Mutations in an antibody Fv designed against Mobiluncus sigma-70 region 2

The target is sigma-70 region 2 from Mobiluncus. The site is largely helical and combines charged side chains, nonpolar surface and several loops.

Target sequence: MSTASHDEQWFERVFAEHGTAIVRFLYRRGAYSDAEDLAAEVFTVMWRKKAEVPDGAELPWLYKTAGLTLANWYRKKKSLPMGDNQESLDSTDFSDPAQLVVEDQGMRAALLSLSERDREIILAVAWEGLSGNALAQYLGVSRSAADAALSRARKRLEEAIENNTS

Starting Fv: VH: EVQLVQSGAEVKKPGSSVKVSCKASGGLIDIYEVSWVRQAPGQGLEWMGGIQPILDTTNYAQKFQGRVTITADESTSTAYMELSSLRSEDTAVYYCARGFFGIRDEPIWGQGTLVTVSS VL: NFMLTQPHSVSESPGKTVTISCTRSSGSIGGKEVYWYQQRPGSAPTTVIYRSKYRQSGVPDRFSGSIDSSSNSASLTISGLKTEDEADYYCQSYSDSDNIEVFGGGTKLTVL

The predicted pose of the binder on its target:
């Protein structure tokens, strides 16, 4: 893998191919009006780390980076509500899964009942279409571990759907 | 399932340095975030610092500023903590942990590395 | 910086409920996530509660975490106490501006 192939043209191609996907990833997970600014941060990291971005596997790498960027953003956003304007933000829980963009109330309740890890696995598959090796790269595990984690997450979601429809 | 496996116990002289490793096994080589926490004999847990390698971000507790260096090697899924200018009060078990900063990750802990500083 | 203050020890009988408090000295605890760790003698800590209220995988549902904004504290509640729950418990939170983690002093739980 050559760092010479990760030049401005490579950056522009990856940005054109995946920019919207990264914005959507962040929006769906609660960034909303900040999603484009956070996506710009993600691509800034990609440019800085261009020698380390896997050629041909940029999108899983971008999703991992977006996840970390989002986590840091949530840590800062939670601190702002308590210091700046508590009345307008007291009813807002930015770490609450209820901020997920999900229209079906039964499905939303089931997703909210899952662990953070299981929910993220389900959403990465359903929303971003990650599967197989791409999902494994996103999760930071082997292919077999990713397949097992997805199987368990799906089973727990089915159980949660049954329990929440009571 | 991912486990964090740390290097073995070390005995050091005052004034020297120690470098403890923390390898993620059974999981991915990309360490999202790694923190280092120590525990002196009979004492509580004390955060030393942390690193997010992908974001190129490193944070240190003020008490250790200037003596601690935290690094990561993404190709081997290994984080390192180096503590210099060792003193007897640095005798402790040193833990690595992952997931303190991750919004979606549950924290997991390494097994600990005993570092004894004695003359 | 801020401190997280825990009682030094708590004790209770098997089958009962205990609550371990974690009080933040400055800044609001409700605006930050709180983690709870269990440590048995000679062992590494393990996570019990992450992000204030979520149980780690494999932790029994008799463990729960909560936040009380009026007292600026977090609580770990263990119902149906068992002798195996005897351990040290630590809370942890983070700073607004520095990405600095802070641990409470720890609480020794004795199950009589």
């Amino acid at each position: 893998m050559s760092t010479a192939s990760h030049d401005e043209q490579w950056f522009e191609r990856v940005f054109a191919e995946h920019g919207t996907a990264i914005v959507r990833f962040l929006y769906r997970r609660g960034a909303y009006s900040d999603a484009e600014d956070l996506a710009a941060e993600v691509f800034t990291v990609m440019w800085r780390k261009k020698a380390e971005v896997p050629d041909g596997a940029e999108l899983p790498w971008l999703y991992k980076t977006a996840g970390l960027t989002l986590a840091n953003w949530y840590r800062k956003k939670k601190s702002l509500p308590m210091g700046d304007n508590q009345e307008s933000l007291d009813s807002t829980d930015f770490s609450d899964p209820a901020q997920l963009v999900v229209e079906d109330q039964g499905m939303r309740a089931a997703l909210l009942s899952l662990s953070e890890r299981d929910r993220e696995i389900i959403l990465a598959v359903a929303w971003e279409g990650l599967s197989g090796n791409a999902l494994a790269q996103y999760l930071g595990v082997s292919r077999s571990a990713a397949d097992a984690a997805l199987s368990r997450a799906r089973k727990r979601l089915e159980e949660a759907i049954e329990n929440n429809t009571s | 399932e991912v486990q964090l496996v740390q290097s073995g116990a070390e005995v050091k002289k005052p004034g020297s340095s120690v470098k403890v490793s923390c390898k993620a096994s059974g999981g991915l080589i990309d360490i999202y975030e790694v923190s280092w926490v120590r525990q002196a004999p009979g004492q509580g847990l004390e955060w030393m610092g942390g690193i997010q390698p992908i974001l190129d971000t490193t944070n240190y507790a003020q008490k250790f500023q200037g003596r601690v260096t935290i690094t990561a090697d993404e190709s081997t899924s290994t984080a390192y903590m180096e503590l210099s200018s060792l003193r007897s009060e640095d005798t402790a078990v040193y833990y690595c942990a992952r997931g303190f900063f991750g919004i979606r990750d549950e924290p997991i802990w390494g097994q600990g590395t005993l570092v004894t500083v004695s003359s | 910086n801020f401190m997280l203050t825990q009682p030094h020890s708590v004790s209770e009988s098997p089958g009962k409920t205990v609550t371990i408090s974690c009080t933040r000295s400055s800044g609001s605890i409700g605006g930050k996530e709180v983690y709870w760790y269990q440590q048995r003698p000679g062992s590494a800590p393990t996570t019990v509660i992450y992000r204030s209220k979520y149980r780690q995988s494999g932790v029994p549902d008799r463990f729960s975490g909560s936040i009380d904004s009026s007292s600026n504290s977090a609580s770990l509640t263990i119902s149906g106490l068992k002798t195996e729950d005897e351990a040290d418990y630590y809370c942890q939170s983070y700073s607004d501006s520095d990405n600095i983690e802070v641990f409470g002093g720890g609480t020794k739980l004795t199950v009589l």

All structures and binding outcomes described here are computed, not measured. Numbering is sequential along each chain, and residues without a heavy-chain or light-chain label are the target's. Each variant is made from and compared with the template, the best design so far, and its mutations carry forward only if it scores higher.

Heavy-chain Q52T with heavy-chain D105A scores below the starting template. Glutamine hydrogen-bonds to N72, whereas the shorter threonine rests against L68. Alanine gives up aspartate's salt bridge to R117 and only grazes E116. Either lost polar contact could account for the decline.

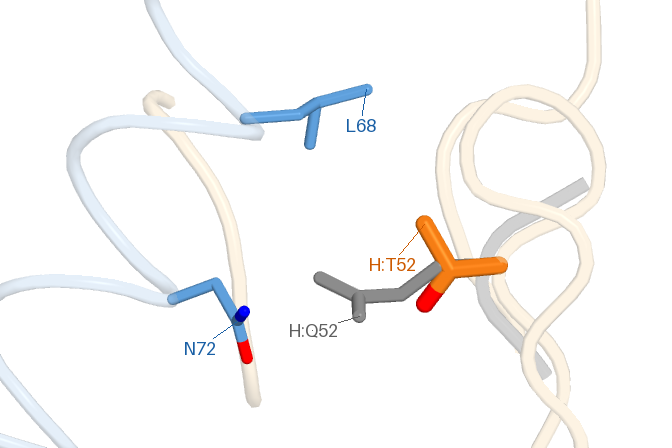
Heavy-chain Q52T near target L68 and N72, with the old side chain gray, the new one orange and target residues blue. Here and below, any dashes link polar atoms that lie close in one sampled model; some don't hold up in repeat predictions, and the text doesn't count them.

Pairing heavy-chain I103N with light-chain K32D also scores below the template. The isoleucine lies against A71 and Y74, and the lysine against S79. The variant cannot be placed reliably, so its contacts are unknown, but polar asparagine may suit that nonpolar patch poorly.

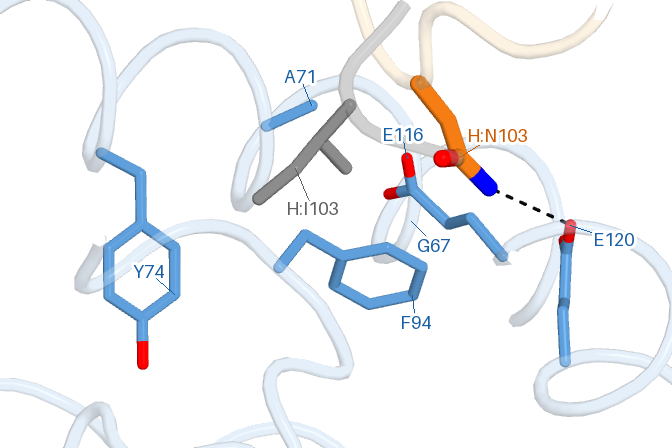
Heavy-chain I103N with target G67, A71, Y74 and E120.

Light-chain S28G with light-chain Y54F scores about level with the template. Neither serine nor glycine holds a target contact. The tyrosine brushes S95, P97 and E116, while phenylalanine settles against E116, suggesting that the hydroxyl adds little here.

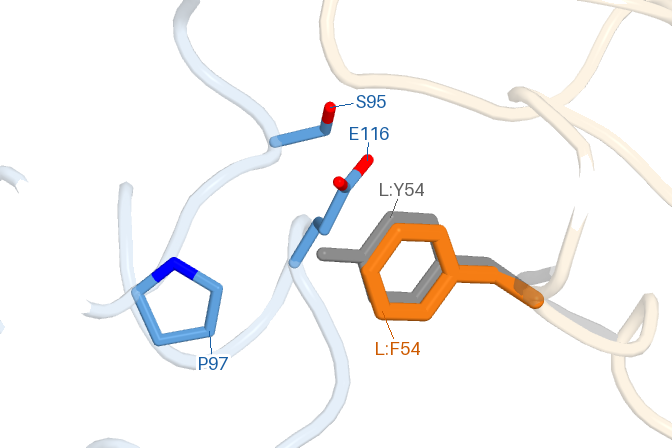
Light-chain Y54F beside target S95, P97 and E116.

Heavy-chain I103N, now with light-chain K32N, scores far below the template. The same contacts with A71, Y74 and S79 are at stake, and again no dependable pose emerges. The shared heavy-chain mutation is a plausible cause, although both variants also remove the light-chain lysine.

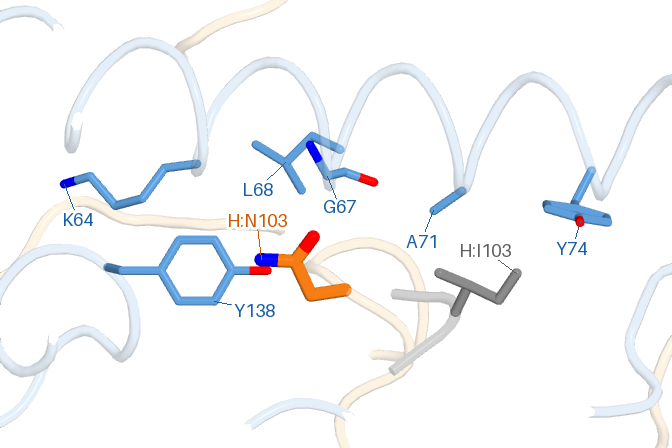
Heavy-chain I103N, with the variant laid onto the template's pose, near target L68, A71 and Y74.

With heavy-chain L28T and light-chain G31S, the variant scores much like the template. Leucine packs against G140 and shares a backbone hydrogen bond with it, while threonine only skims V141 and S142. The light-chain mutation trades a faint contact with K78 for one with D90. The contacts do not explain why losing the hydrogen bond is tolerated.

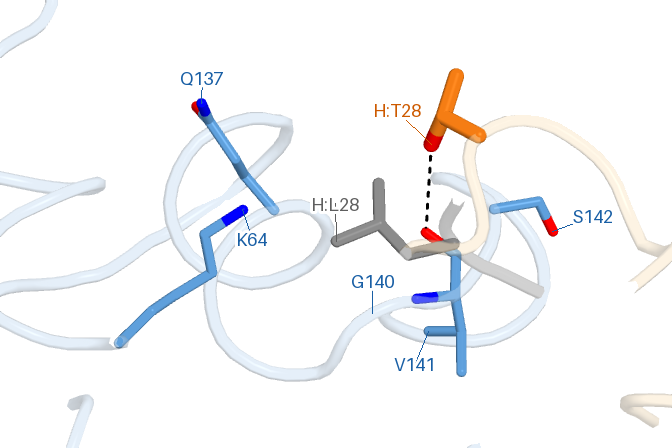
Heavy-chain L28T beside target G140, V141 and S142.

Heavy-chain P53A plus light-chain D96I scores below the template. Alanine keeps proline's backbone hydrogen bond to K49, and isoleucine meets S79 as aspartate does. The cost may be indirect: heavy-chain I54 leaves T65 and light-chain E101 loses its salt bridge to R75, although heavy-chain D56 gains one to K49.

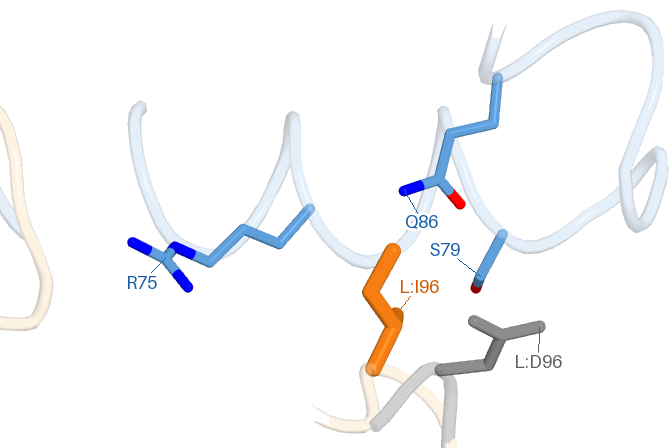
Light-chain D96I, with the template laid onto the variant's pose, near target R75, S79 and Q86.

Combining heavy-chain I54L and heavy-chain R104D gives a variant that scores far below the template and has no reliable pose. In the template, the isoleucine fits against W61, T65 and L68, and the arginine lies along E120. Leucine's different branching may spoil that fit, or aspartate may be repelled by E120.

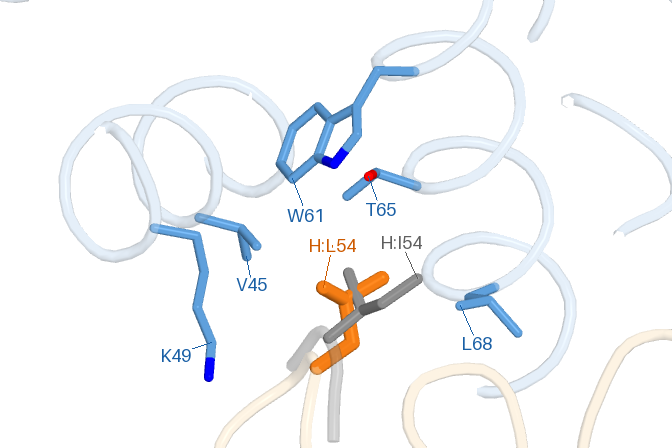
Heavy-chain I54L among target V45, W61, T65 and L68.

Heavy-chain F101Y with heavy-chain D105E scores far above the template and replaces it. Tyrosine packs against R75 as phenylalanine does, while glutamate drops aspartate's salt bridge to R117 without finding a steady partner. The gains appear in CDR-H1, where heavy-chain G27 forms a backbone hydrogen bond with S142, and heavy-chain I29 and D30 do so with G140. This backbone pairing may explain the stronger predicted binding, but neither mutation can be credited alone.

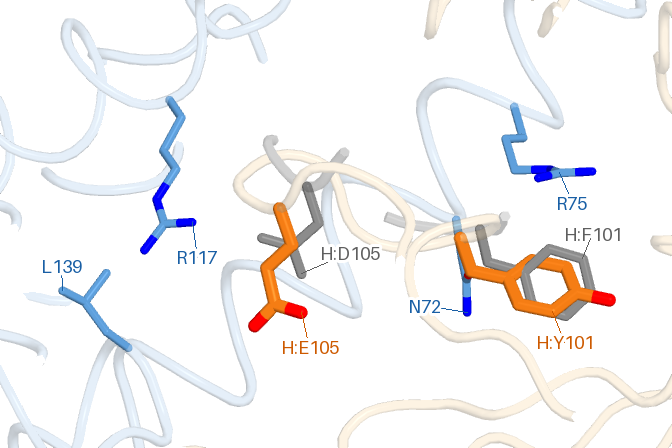
Heavy-chain F101Y and D105E with target N72, R75, R117 and L139.

Heavy-chain I103Y with light-chain S52D scores about the same as this new template. The isoleucine here touches L70, A71 and F94, whereas the larger tyrosine spans R29, G67, L70, A71, Y74 and E120. The light-chain position has no steady contact before or after. Heavy-chain D30 loses its salt bridge to K64, perhaps offsetting the broader packing.

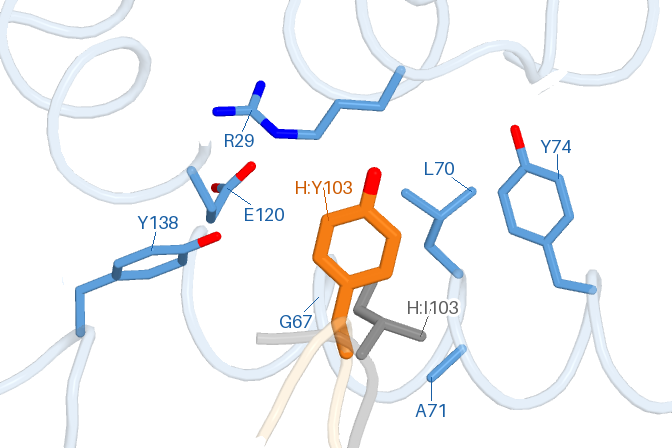
Heavy-chain I103Y among target R29, L70, A71, Y74 and E120.

A variant carrying heavy-chain G27Q and light-chain K32T also scores level with the template. Glutamine keeps glycine's backbone bond to S142, adds hydrogen bonds to S142 and S144, and touches A145. Threonine exchanges lysine's packing against S79 for a glancing contact with K78, and heavy-chain I103 leaves F94. The gains and losses may cancel.

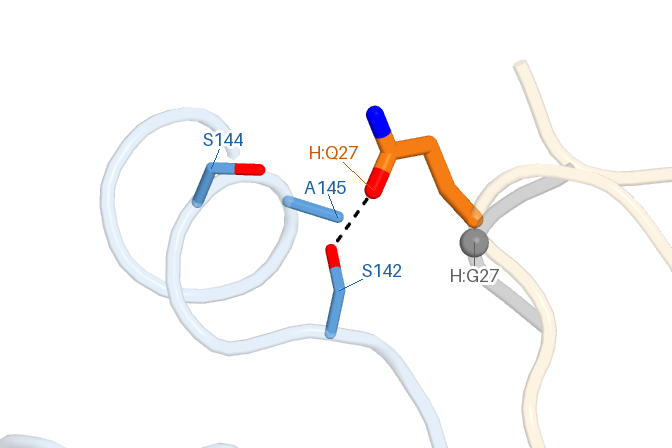
Heavy-chain G27Q beside target S142, S144 and A145.

Heavy-chain I54D with light-chain Y54F scores far below the template. Isoleucine nestles against W61, K64, T65 and L68, but aspartate keeps only the L68 packing while forming a salt bridge to K64. Phenylalanine loses tyrosine's contact with E116. The pose shifts, and heavy-chain contacts with S142, V45 and K49 disappear. Since light-chain Y54F is tolerated in an earlier variant, placing a charge on largely nonpolar surface is the likelier cause.

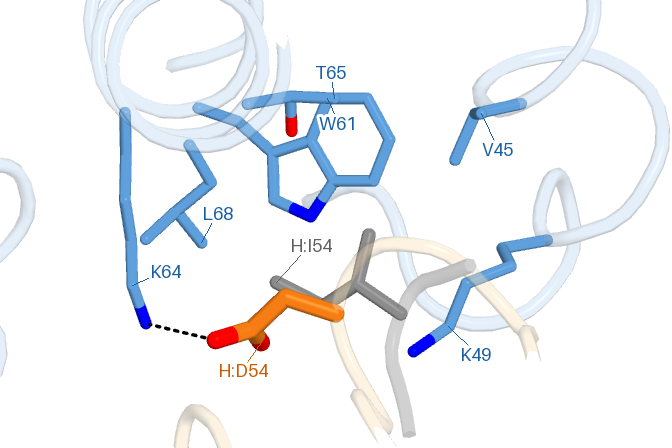
Heavy-chain I54D among target W61, K64, T65 and L68.

Together, light-chain R51N and light-chain Y94D score below the template. Arginine's salt bridges to D93 and E116 give way to a hydrogen bond from asparagine to E116. Aspartate replaces tyrosine's packing against R75 with a salt bridge, while heavy-chain F100 loses its backbone hydrogen bond to that residue. The new charge pair apparently cannot repay these losses.

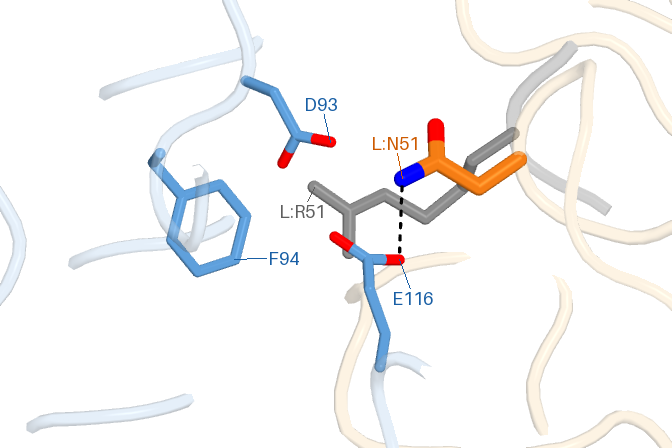
Light-chain R51N near target D93, F94 and E116.

Heavy-chain R104E with light-chain D96G scores on a par with the template. Glutamate still lies against E120 but lacks arginine's hydrogen bond to the Y138 backbone. The light-chain position stays peripheral, grazing S79 before and R75, K76 and S79 after. An acid thus seems tolerable at heavy-chain position 104, which points toward heavy-chain I54L in the earlier pair, although the acid and template differ.

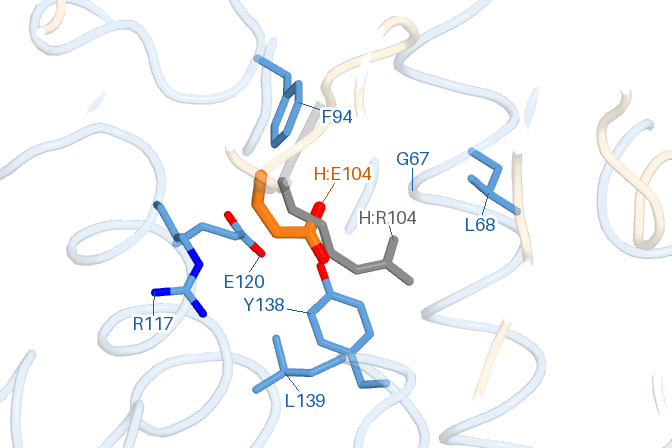
Heavy-chain R104E with target R117, E120 and Y138.

Heavy-chain I31N with heavy-chain I103Y scores above the template, and both mutations are kept. Heavy-chain position 31 has no steady target contact in either form. Tyrosine exchanges isoleucine's contacts with L70, A71 and F94 for R29, G67, L70, Y74 and E120. Heavy-chain R104 gains a salt bridge to E116 and light-chain K32 a hydrogen bond to the R75 backbone, while light-chain salt bridges to K78 and D93 are lost. The same tyrosine brings no gain alongside light-chain S52D, so the partner mutation appears to matter.

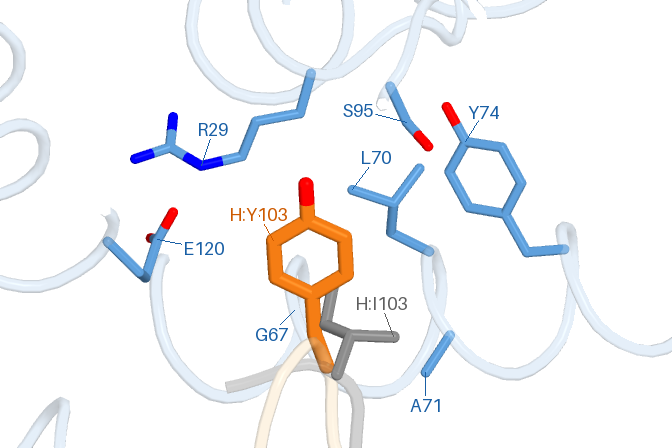
Heavy-chain I103Y with target R29, G67, L70, Y74 and E120.

The best design overall carries heavy-chain I31N, F101Y, I103Y and D105E. It scores far above the start and has a confidently predicted interface.

Final Fv: VH: EVQLVQSGAEVKKPGSSVKVSCKASGGLIDNYEVSWVRQAPGQGLEWMGGIQPILDTTNYAQKFQGRVTITADESTSTAYMELSSLRSEDTAVYYCARGFYGYREEPIWGQGTLVTVSS VL: NFMLTQPHSVSESPGKTVTISCTRSSGSIGGKEVYWYQQRPGSAPTTVIYRSKYRQSGVPDRFSGSIDSSSNSASLTISGLKTEDEADYYCQSYSDSDNIEVFGGGTKLTVL

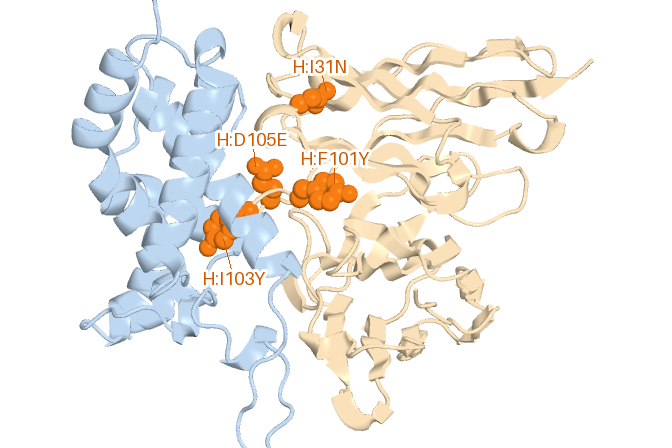
The final complex, with the target pale blue, the binder pale orange and side chains that differ from the start as orange spheres.

The predictions favor nonpolar packing on the target's helices, with heavy-chain I54 and L55 against V45, T65 and L68, and tyrosine or isoleucine at heavy-chain position 103 near L70 and Y74. Around R75 they favor aromatic rings, supplied by heavy-chain Y101 and light-chain Y94, plus the acidic light-chain E101. The preferred polar contacts join heavy-chain Q52 to N72, heavy-chain D56 to R48 and K49, heavy-chain E105 to K64, light-chain R51 to E116, and the CDR-H1 backbone to G140 and S142.

With the caveat that every mutation is tested in a pair, the predictions disfavor aspartate or leucine at heavy-chain position 54, asparagine at heavy-chain position 103, and shorter replacements for heavy-chain Q52 or light-chain R51 and Y94. They do not favor a new salt bridge that comes at the expense of established packing.